Designing a Helical Minibinder for a MarR Family Regulator

A binder that lies along an exposed helix has a chemical problem to solve: it must cover greasy side chains while finding partners for the charged and polar groups between them. The target here, a MarR family transcriptional regulator from Rhodobacterales, presents such a surface, with leucines and aromatic rings interspersed among arginines, a histidine and asparagines.

The target sequence is: MGEAATKSDRQQNQTRLWLNILRLHGLVFGDLNRQLLDETGLSLAKFDAMAQLARNPDGLSMGKLSGALKVTNGNVSGLVNRLIKDGMVVKAMSADDRRSFSAKLTDAGLTTFKQASEAHNRILAELLRAVSDQDMVEASAALRGILESMQTGASLD

The starting design, a 65-residue minibinder, is: MTEAERAYDRLMEAFEDAAEETMRKVDNNENIAETLARAEALFSAGVQVVRGEADPDEEVERLVN

The two are predicted to dock like this:
């Protein structure tokens, strides 16, 4: 078991970790989106955008919303326009940048988001119901440790 | 089911196939670059289709068919 075998084991574990993250996401994302949409009329993308706006009641610019959602500005503009058509969001002149506008929740949008949050939590609990509390706690702790290591490593670089 | 949901299911089925092939190659110490990149592209397309960021029929035709 020389150095080459140790490097091969590390590469195998890296690939397994990465694919397991993608596979777990795939098992949850599609079903969560489908069931949330069926119950509330909100896709997961709309829900995520509304969650950001709920945390920022004075509104967010398209750039700040795009950054928070990790999507392009073009994609977020289309999403916001659909939310405006739904009556969930309004445009307002940005307090931070008068050359741009911001998006903020309407009262109806906040009410819908709060109801959708309850549905989201219930749906997620059902999707994960076969996963033991122990497995959830251990996996969450391991993932948090990985994330912290990656952030610390980036700082040292 | 919507067209986006049907496309998602097709893209994720192909993703699972590519992921399984990549895992087999990992176990055999084979090169994984091509099958891993395929799995990642299929996964990303699936997410984009469900989010309304990509056309369902175009992504399935491009990546699956």
């Amino acid at each position: 078991m020389g150095e080459a075998a140790t490097k091969s084991d590390r590469q195998q574990n890296q690939t397994r970790l990465w694919l397991n993250i993608l596979r777990l996401h795939g098992l949850v994302f599609g079903d969560l989106n489908r069931q949330l949409l069926d119950e509330t009329g909100l896709s997961l993308a709309k829900f995520d955008a509304m969650a950001q706006l709920a945390r920022n009641p004075d509104g967010l610019s398209m750039g700040k919303l795009s950054g928070a959602l990790k999507v392009t500005n073009g994609n977020v503009s289309g999403l916001v326009n659909r939310l405006i058509k739904d009556g969930m969001v309004v445009k307002a002149m940005s307090a931070d940048d008068r050359r741009s506008f911001s998006a903020k929740l309407t009262d109806a949008g906040l009410t819908t988001f709060k109801q959708a949050s309850e549905a989201h939590n219930r749906i997620l609990a059902e999707l994960l119901r076969a996963v033991s509390d122990q497995d959830m706690v251990e996996a969450s702790a391991a993932l948090r440790g990985i994330l912290e290591s990656m952030q610390t490593g980036a700082s040292l670089d | 089911m919507t067209e986006a949901e049907r496309a998602y299911d097709r893209l994720m089925e192909a993703f699972e196939d590519a992921a399984e092939e990549t895992m087999r190659k990992v176990d055999n110490n084979e090169n994984i670059a091509e099958t891993l990149a395929r799995a990642e592209a299929l996964f990303s397309a699936g997410v984009q289709v469900v989010r309304g960021e990509a056309d369902p029929d175009e992504e399935v035709e491009r990546l699956v068919n």

All structures and outcomes below reflect how a computer model sees the interface, and none comes from a laboratory measurement.

In the starting design, the binder's first helix runs along the target helix that carries R16, L19, L22, R23 and R34, and its second helix meets target W18, H25 and F29. Each candidate is made from, and compared with, the best design so far, called the parent. Edits are always in the binder, and target residues are identified as such.

Candidate 1. F15M underperforms the parent in silico. Binder F15, in the first helix, rests against target L22 and R23, and with methionine in its place the model cannot position the binder reliably. Methionine is hydrophobic but flexible, so a likely inference is that this spot needs the broad, rigid face of a ring. The edit is dropped.

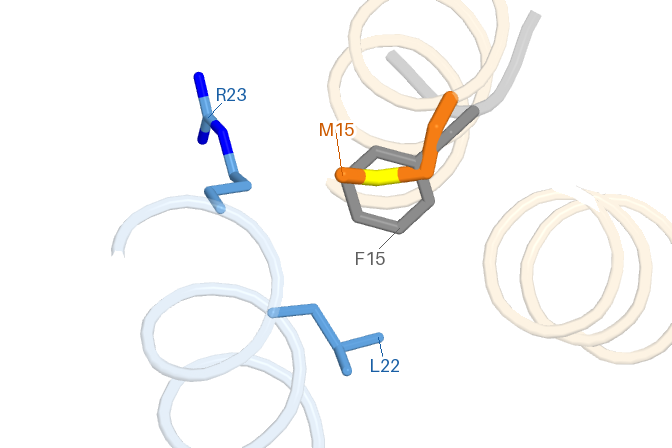
F15M beside target L22 and R23; in all close-ups the old side chain is gray, the new one orange and the target's residues blue. Dashes in these pictures mark polar contacts in a single prediction; the text counts only contacts that most of the models share.

Candidate 2. With R51Y, predicted binding is much stronger. The arginine, in the binder's second helix, only grazes target F29. Tyrosine lies against target F29 and A45 and hydrogen-bonds to target D48, although binder Y8 gives up a hydrogen bond to the backbone of target G26. Tyrosine probably suits this patch because its ring covers nonpolar surface while its hydroxyl serves a neighboring carboxylate. This candidate becomes the parent.

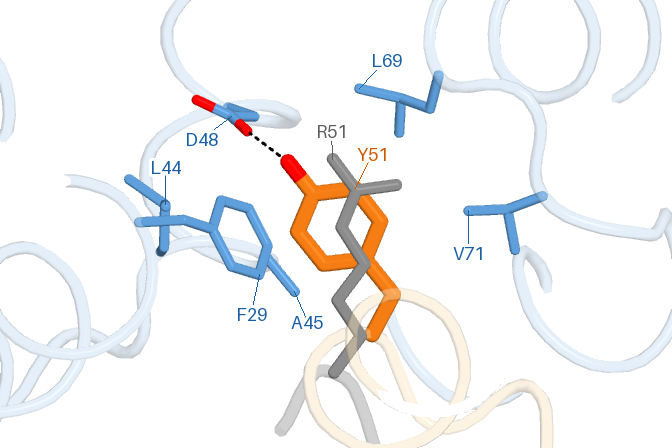
R51Y with target F29, L44, A45, D48, L69 and V71.

Candidate 3. E5M leaves predicted binding essentially unchanged. In the parent, E5 in the first helix leans on target R34. Methionine settles against target G30 instead, and binder V50 loses contact with target N33. The result suggests that the negative charge at position 5 is dispensable. The parent is retained.

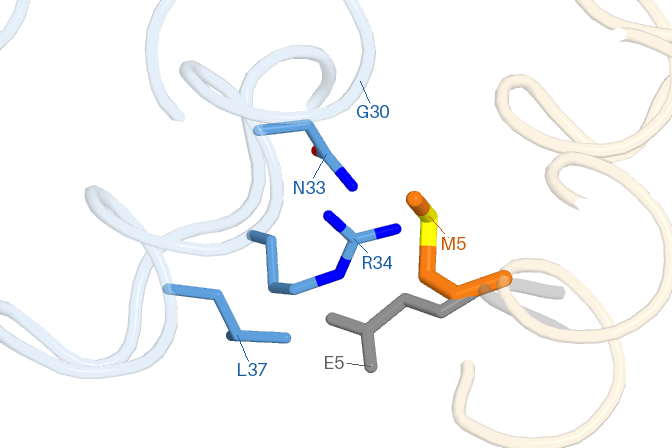
E5M with target G30, N33, R34 and L37.

Candidate 4. F15L underperforms by a wide margin in silico. Where phenylalanine covers both target L22 and R23, leucine merely brushes R23. The salt bridge from binder E20 to target R23 also disappears, as does the contact of binder V26 with target R16, while binder Y8 regains its bond to target G26. As with methionine, hydrophobicity alone seems insufficient to replace the ring, and F15 stays.

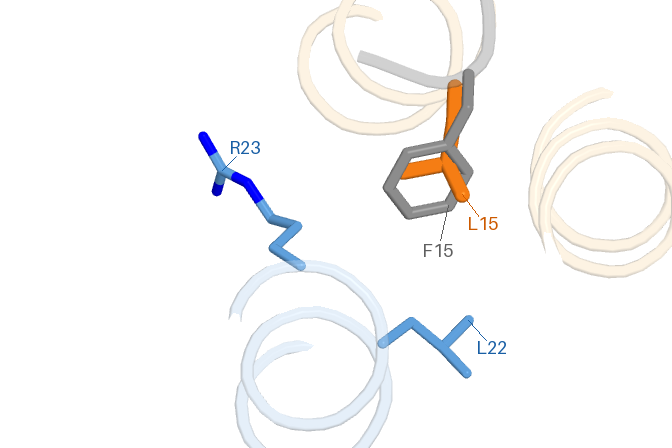
F15L with target L22 and R23.

Candidate 5. The combination M1G/I32Q/L36F gives much weaker predicted binding. Glycine removes a faint contact between the binder's N terminus and target R34. In the loop between the first two helices, I32 sits against target T15, which glutamine hardly reaches. In the second helix, F36 spreads over target T15, W18 and L19, whereas leucine meets only L19. Wider contact evidently does not guarantee a better design, but the loss cannot be assigned to any one edit. None is kept.

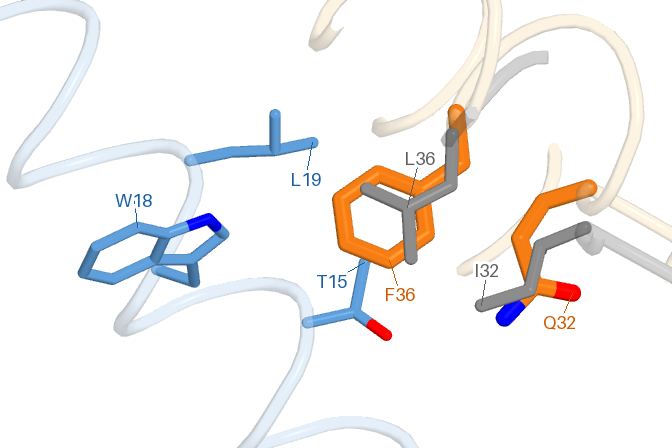
L36F and I32Q with target T15, W18 and L19.

Candidate 6. Predicted binding is weaker for E5Y. Tyrosine lies against target R34 as glutamate does, binder M1 gains a contact with target L37, and binder V50 leaves target N33. That last change also accompanies the harmless E5M, so the contacts offer no clear explanation. The parent stands.

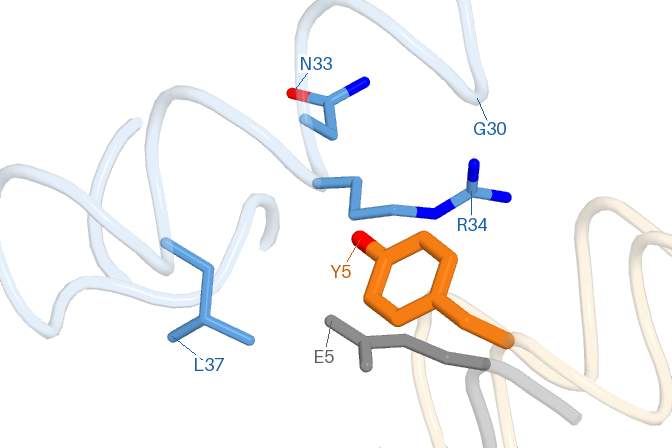
E5Y with target G30, N33, R34 and L37.

Candidate 7. E40P falls far short of the parent in silico. Binder E40 hydrogen-bonds to target W18, and the proline variant yields no dependable model of the complex. Proline cannot accept a side-chain hydrogen bond, and it lacks the backbone NH that a helix needs. Either the lost bond or a distorted second helix could be responsible, and the edit is discarded.

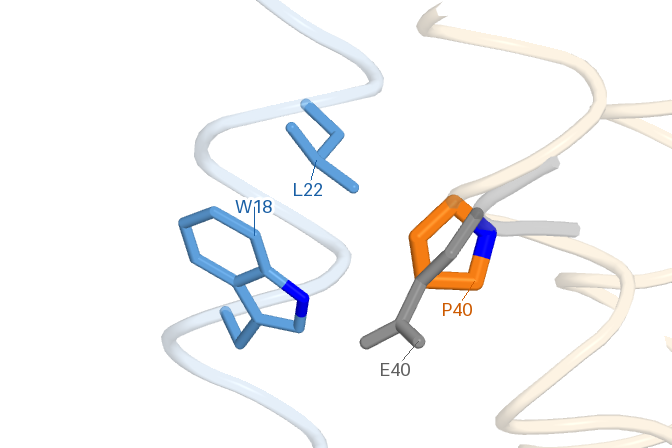
E40P with target W18 and L22.

Candidate 8. F43W performs on a par with the parent in silico. Both rings, projecting from the second helix, rest against target L22 and H25, and tryptophan adds a hydrogen bond to the backbone of target L22. There appears to be room for a larger ring, but the extra bond brings no net predicted benefit. The edit is not adopted.

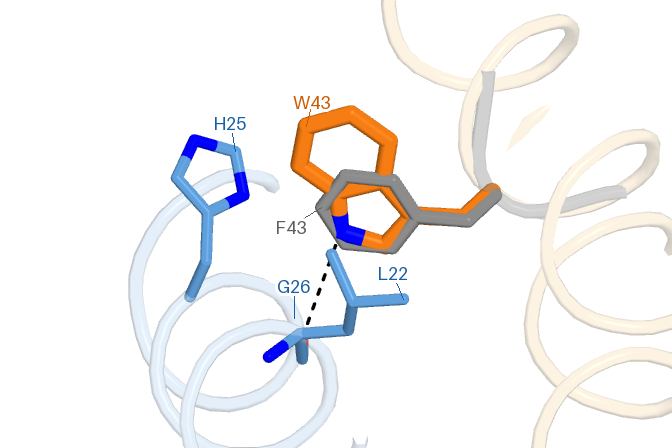
F43W with target L22, H25 and G26.

Candidate 9. E5M/E34K/F43H outperforms the parent in silico. Histidine keeps the ring contacts with target L22 and H25 and adds hydrogen bonds to the L22 backbone and to H25. Binder M5 now spans target G30 and R34, and Y8 gains bonds to the backbone of target G26 and G30. Position 34, in the binder's second helix, has no lasting contact with the target before or after. A compact, polar ring at position 43 is a plausible contributor, since E5M alone is neutral, but E34K or the combination may matter too. All three edits pass into the new parent.

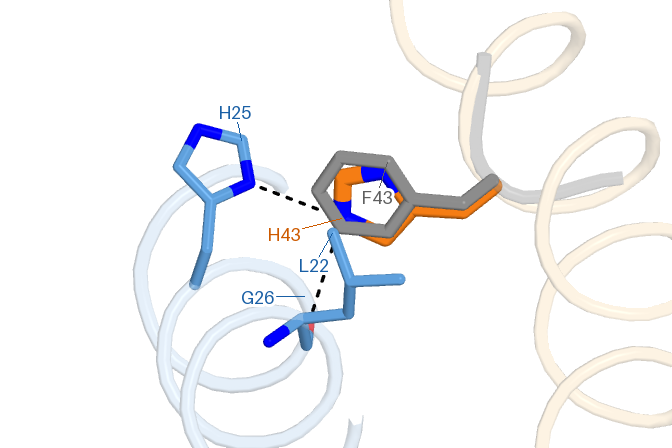
F43H with target L22, H25 and G26.

Candidate 10. D57E makes no real difference to predicted binding. The position lies in the binder's third helix, where neither acid engages the target. A hydrogen bond appears elsewhere, between binder N29 and target Q12, without changing the outcome. The parent is kept.

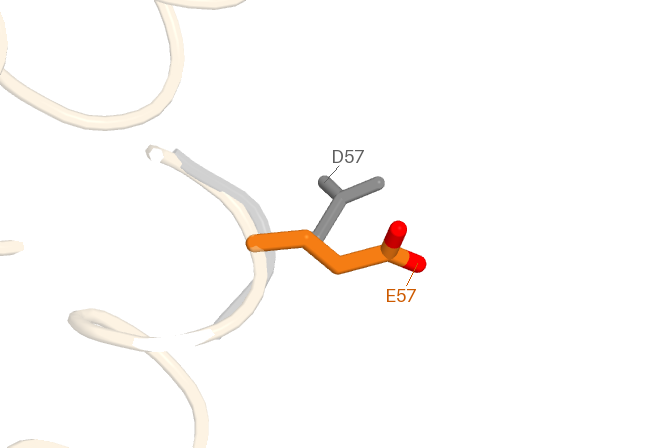
D57E, with no target residue close enough to be drawn.

Candidate 11. R10E also matches the parent in silico. Although position 10 belongs to the first helix, neither arginine nor glutamate makes a persistent contact with the target. Even a charge reversal is tolerated here, presumably because it falls outside the interface. It is not carried forward.

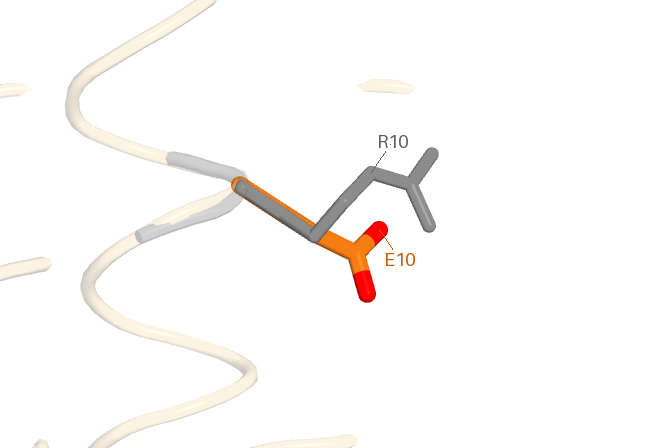
R10E, with no target residue near enough to be shown.

Candidate 12. Predicted binding holds level with E16L. Binder E16, in the first helix, forms a salt bridge with target R23, whereas leucine only skims target R23 and L27. Binder E20 loses its bridge to the same arginine and Y8 its bond to target G30, while binder M12 gains a contact with target G26. The bridges may be worth little, as is common for ion pairs exposed to water, or the new nonpolar contact may compensate. The parent remains.

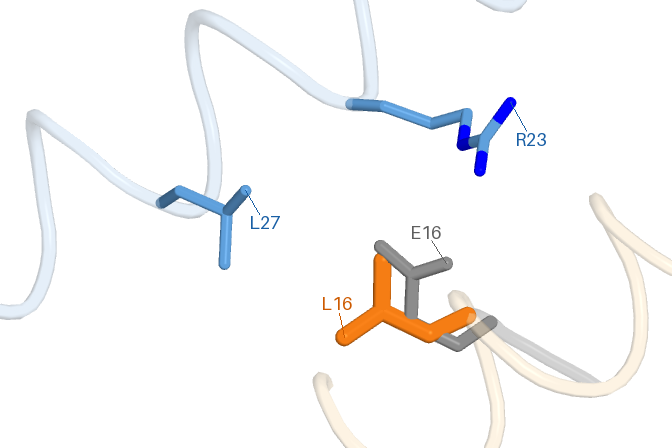
E16L with target R23 and L27.

Candidate 13. G52Q greatly underperforms in silico. Binder G52 sits in the loop just after Y51 and only glances off target N75. With glutamine, the model finds no trustworthy arrangement of the complex. Glycine can adopt backbone angles unfavorable to other residues, so the turn may depend on it, or there may be no room for a side chain. The glycine stays.

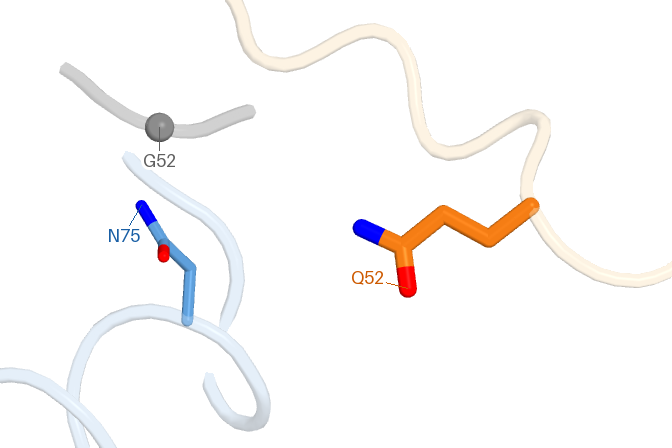
G52Q, laid onto the parent's pose, with target N75.

Candidate 14. For I32V, predicted binding is about the same. The shorter loop side chain largely withdraws from target T15. Binder N29 gains a hydrogen bond to target S8, and binder E20 loses its salt bridge with target R23. Close contact from position 32 thus seems optional, but the edit offers no gain and is set aside.

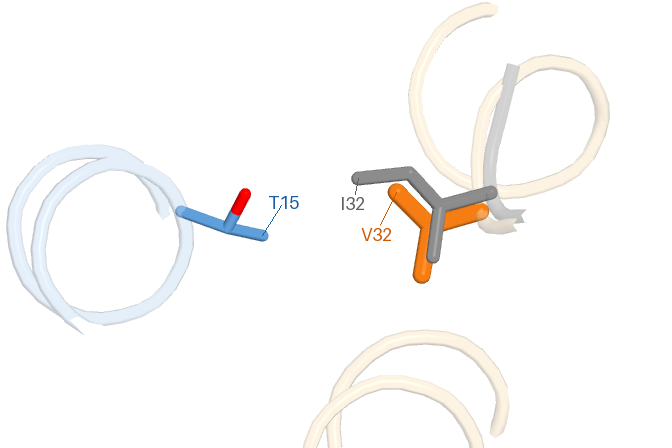
I32V with target T15.

Candidate 15. F15Y/Y51F/E53D makes predicted binding much weaker. Binder Y15 keeps the contacts with target L22 and R23 and adds a hydrogen bond to the R23 backbone. F51 still covers target F29 and A45, but loses the parent's hydrogen bond to target D48, its contact with target V71 and its backbone bond to target N75. In the following loop, E53 reaches target V71, T72 and N75, while aspartate retains only a bond to N75. Binder M1 gains a contact with target R34. The missing hydroxyl at position 51 is a reasonable suspect, though this candidate cannot separate the edits. All are dropped.

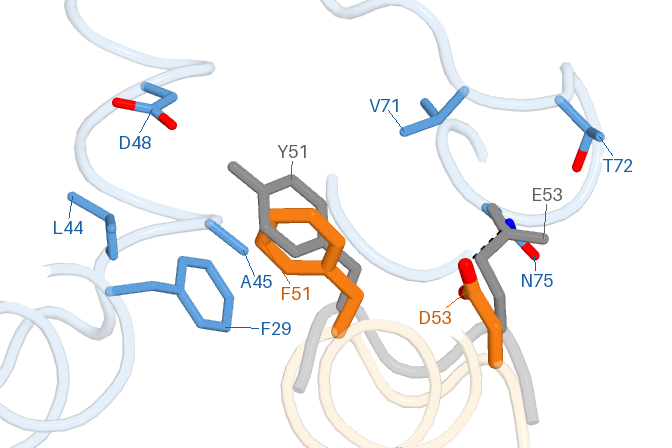
Y51F and E53D with target F29, A45, D48, V71, T72 and N75.

Candidate 16. On its own, E53D is comparable to the parent in silico. The shorter acid gives up the hydrogen bonds to target T72 and the contact with target V71, but still touches and hydrogen-bonds to target N75. The longer reach of glutamate therefore appears unnecessary, and the previous loss more likely involves F15Y, Y51F or an interaction among the edits. The parent is unchanged.

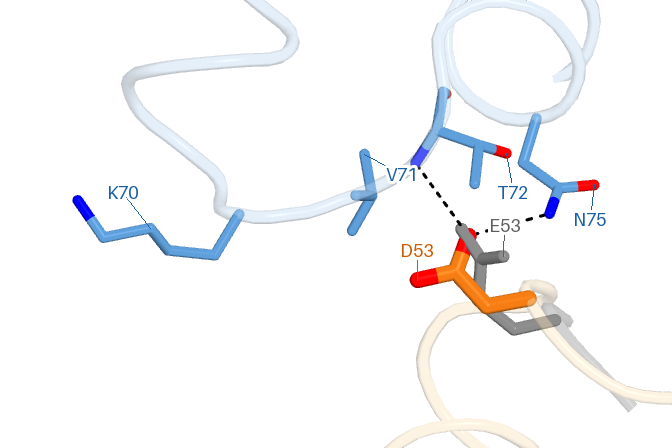
E53D with target K70, V71, T72 and N75.

Candidate 17. Y8W neither strengthens nor weakens predicted binding appreciably. From the first helix, Y8 lies over target F29 and G30 and hydrogen-bonds to the backbone of target G26 and G30. Tryptophan forgoes those bonds but covers all three residues, and binder N29 gains a bond to target Q12. Glycines leave a helix backbone exposed, and either large ring seems able to fill the hollow. Tyrosine is retained.

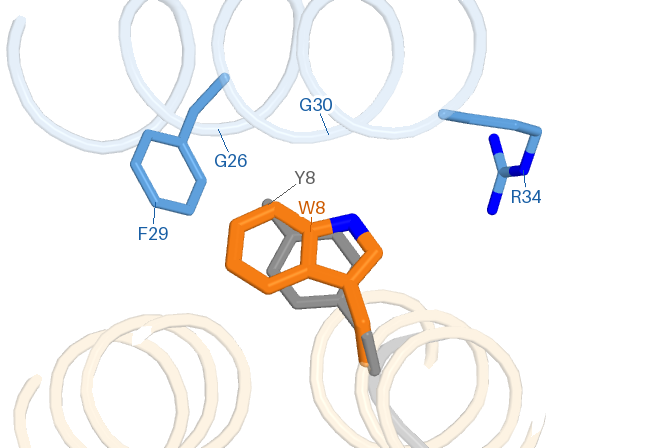
Y8W with target G26, F29, G30 and R34.

Candidate 18. M5Q/T22Y/V47S performs far below the parent in silico. Glutamine trades methionine's contacts with target G30 and R34 for a light touch on target N33 and R34. Binder Y22, in the first helix, keeps threonine's contact with target L19 and also meets and hydrogen-bonds to target T15, while binder V26 and I32 lose their hold on T15. In the second helix, V47 rests against target F29, but serine scarcely reaches target F29 or H25. Crowding near T15 and lost nonpolar contact are both plausible causes, and neither is isolated. No edit is kept.

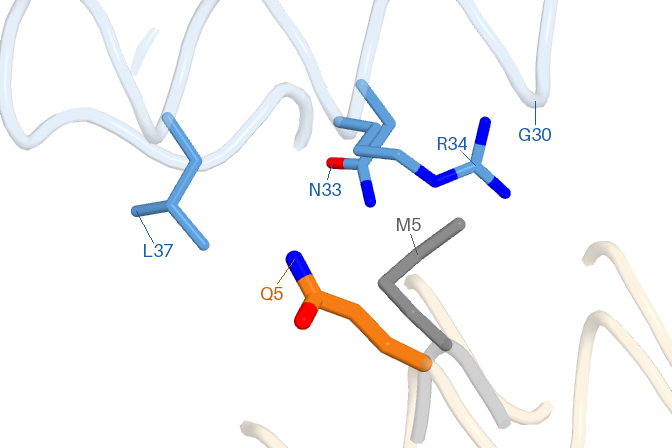
M5Q with target G30, N33, R34 and L37.

Candidate 19. Predicted binding is far weaker with A39K/H43R/E53Y. In the parent, binder A39 lies at the fringe of target L19, H43 engages target L22 and H25, and E53 meets target V71, T72 and N75. The variant cannot be placed with confidence, so its contacts are unknown. Long cationic side chains at positions 39 and 43 may fit poorly beside the target's leucines, but the tyrosine could also be responsible. The parent is retained.

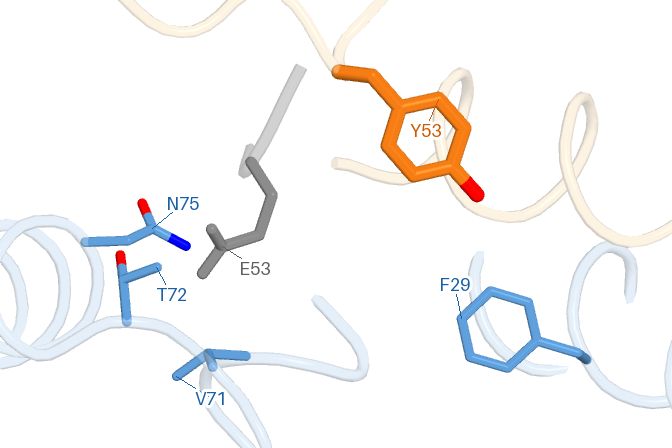
E53Y, laid onto the parent's pose, with target F29, V71, T72 and N75.

The best design overall is candidate 9, which carries E5M/E34K/F43H/R51Y. It far outperforms the starting design in silico, and its interface is modelled with confidence.

Its sequence is: MTEAMRAYDRLMEAFEDAAEETMRKVDNNENIAKTLARAEALHSAGVQVVYGEADPDEEVERLVN

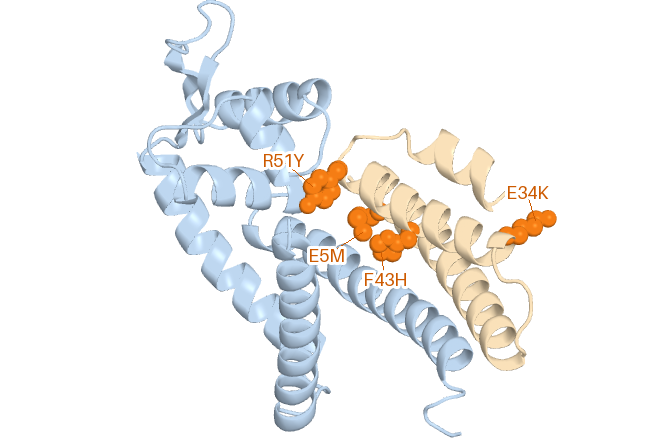
The final complex, with the target pale blue, the binder pale orange and the side chains that differ from the start as orange spheres.

For this target, the predictions favor a binder with well-placed rings. They favor phenylalanine at position 15, against target L22 and R23, and tyrosine at 51, where it can cover target F29 and A45 and bond to target D48. Position 8 accepts tyrosine or tryptophan over the target's glycines. Position 43 accepts phenylalanine, tryptophan or histidine beside target L22 and H25, with histidine present in the best design.

Around these rings, the best model keeps nonpolar M23, V26, L36 and V47 against the target helix, E40 bonded to target W18, and D9 and D27 paired with target R34 and R16, although most of these are not tested singly. Either acid serves at 53 near target N75, and the salt bridges to target R23 appear negotiable. The predictions argue against methionine or leucine at 15, tyrosine at 5, proline at 40, and replacing the loop glycine at 52 with a side chain such as glutamine. They also suggest judging an added hydrogen bond or contact by the whole interface, since several candidates gain one without any improvement in predicted binding.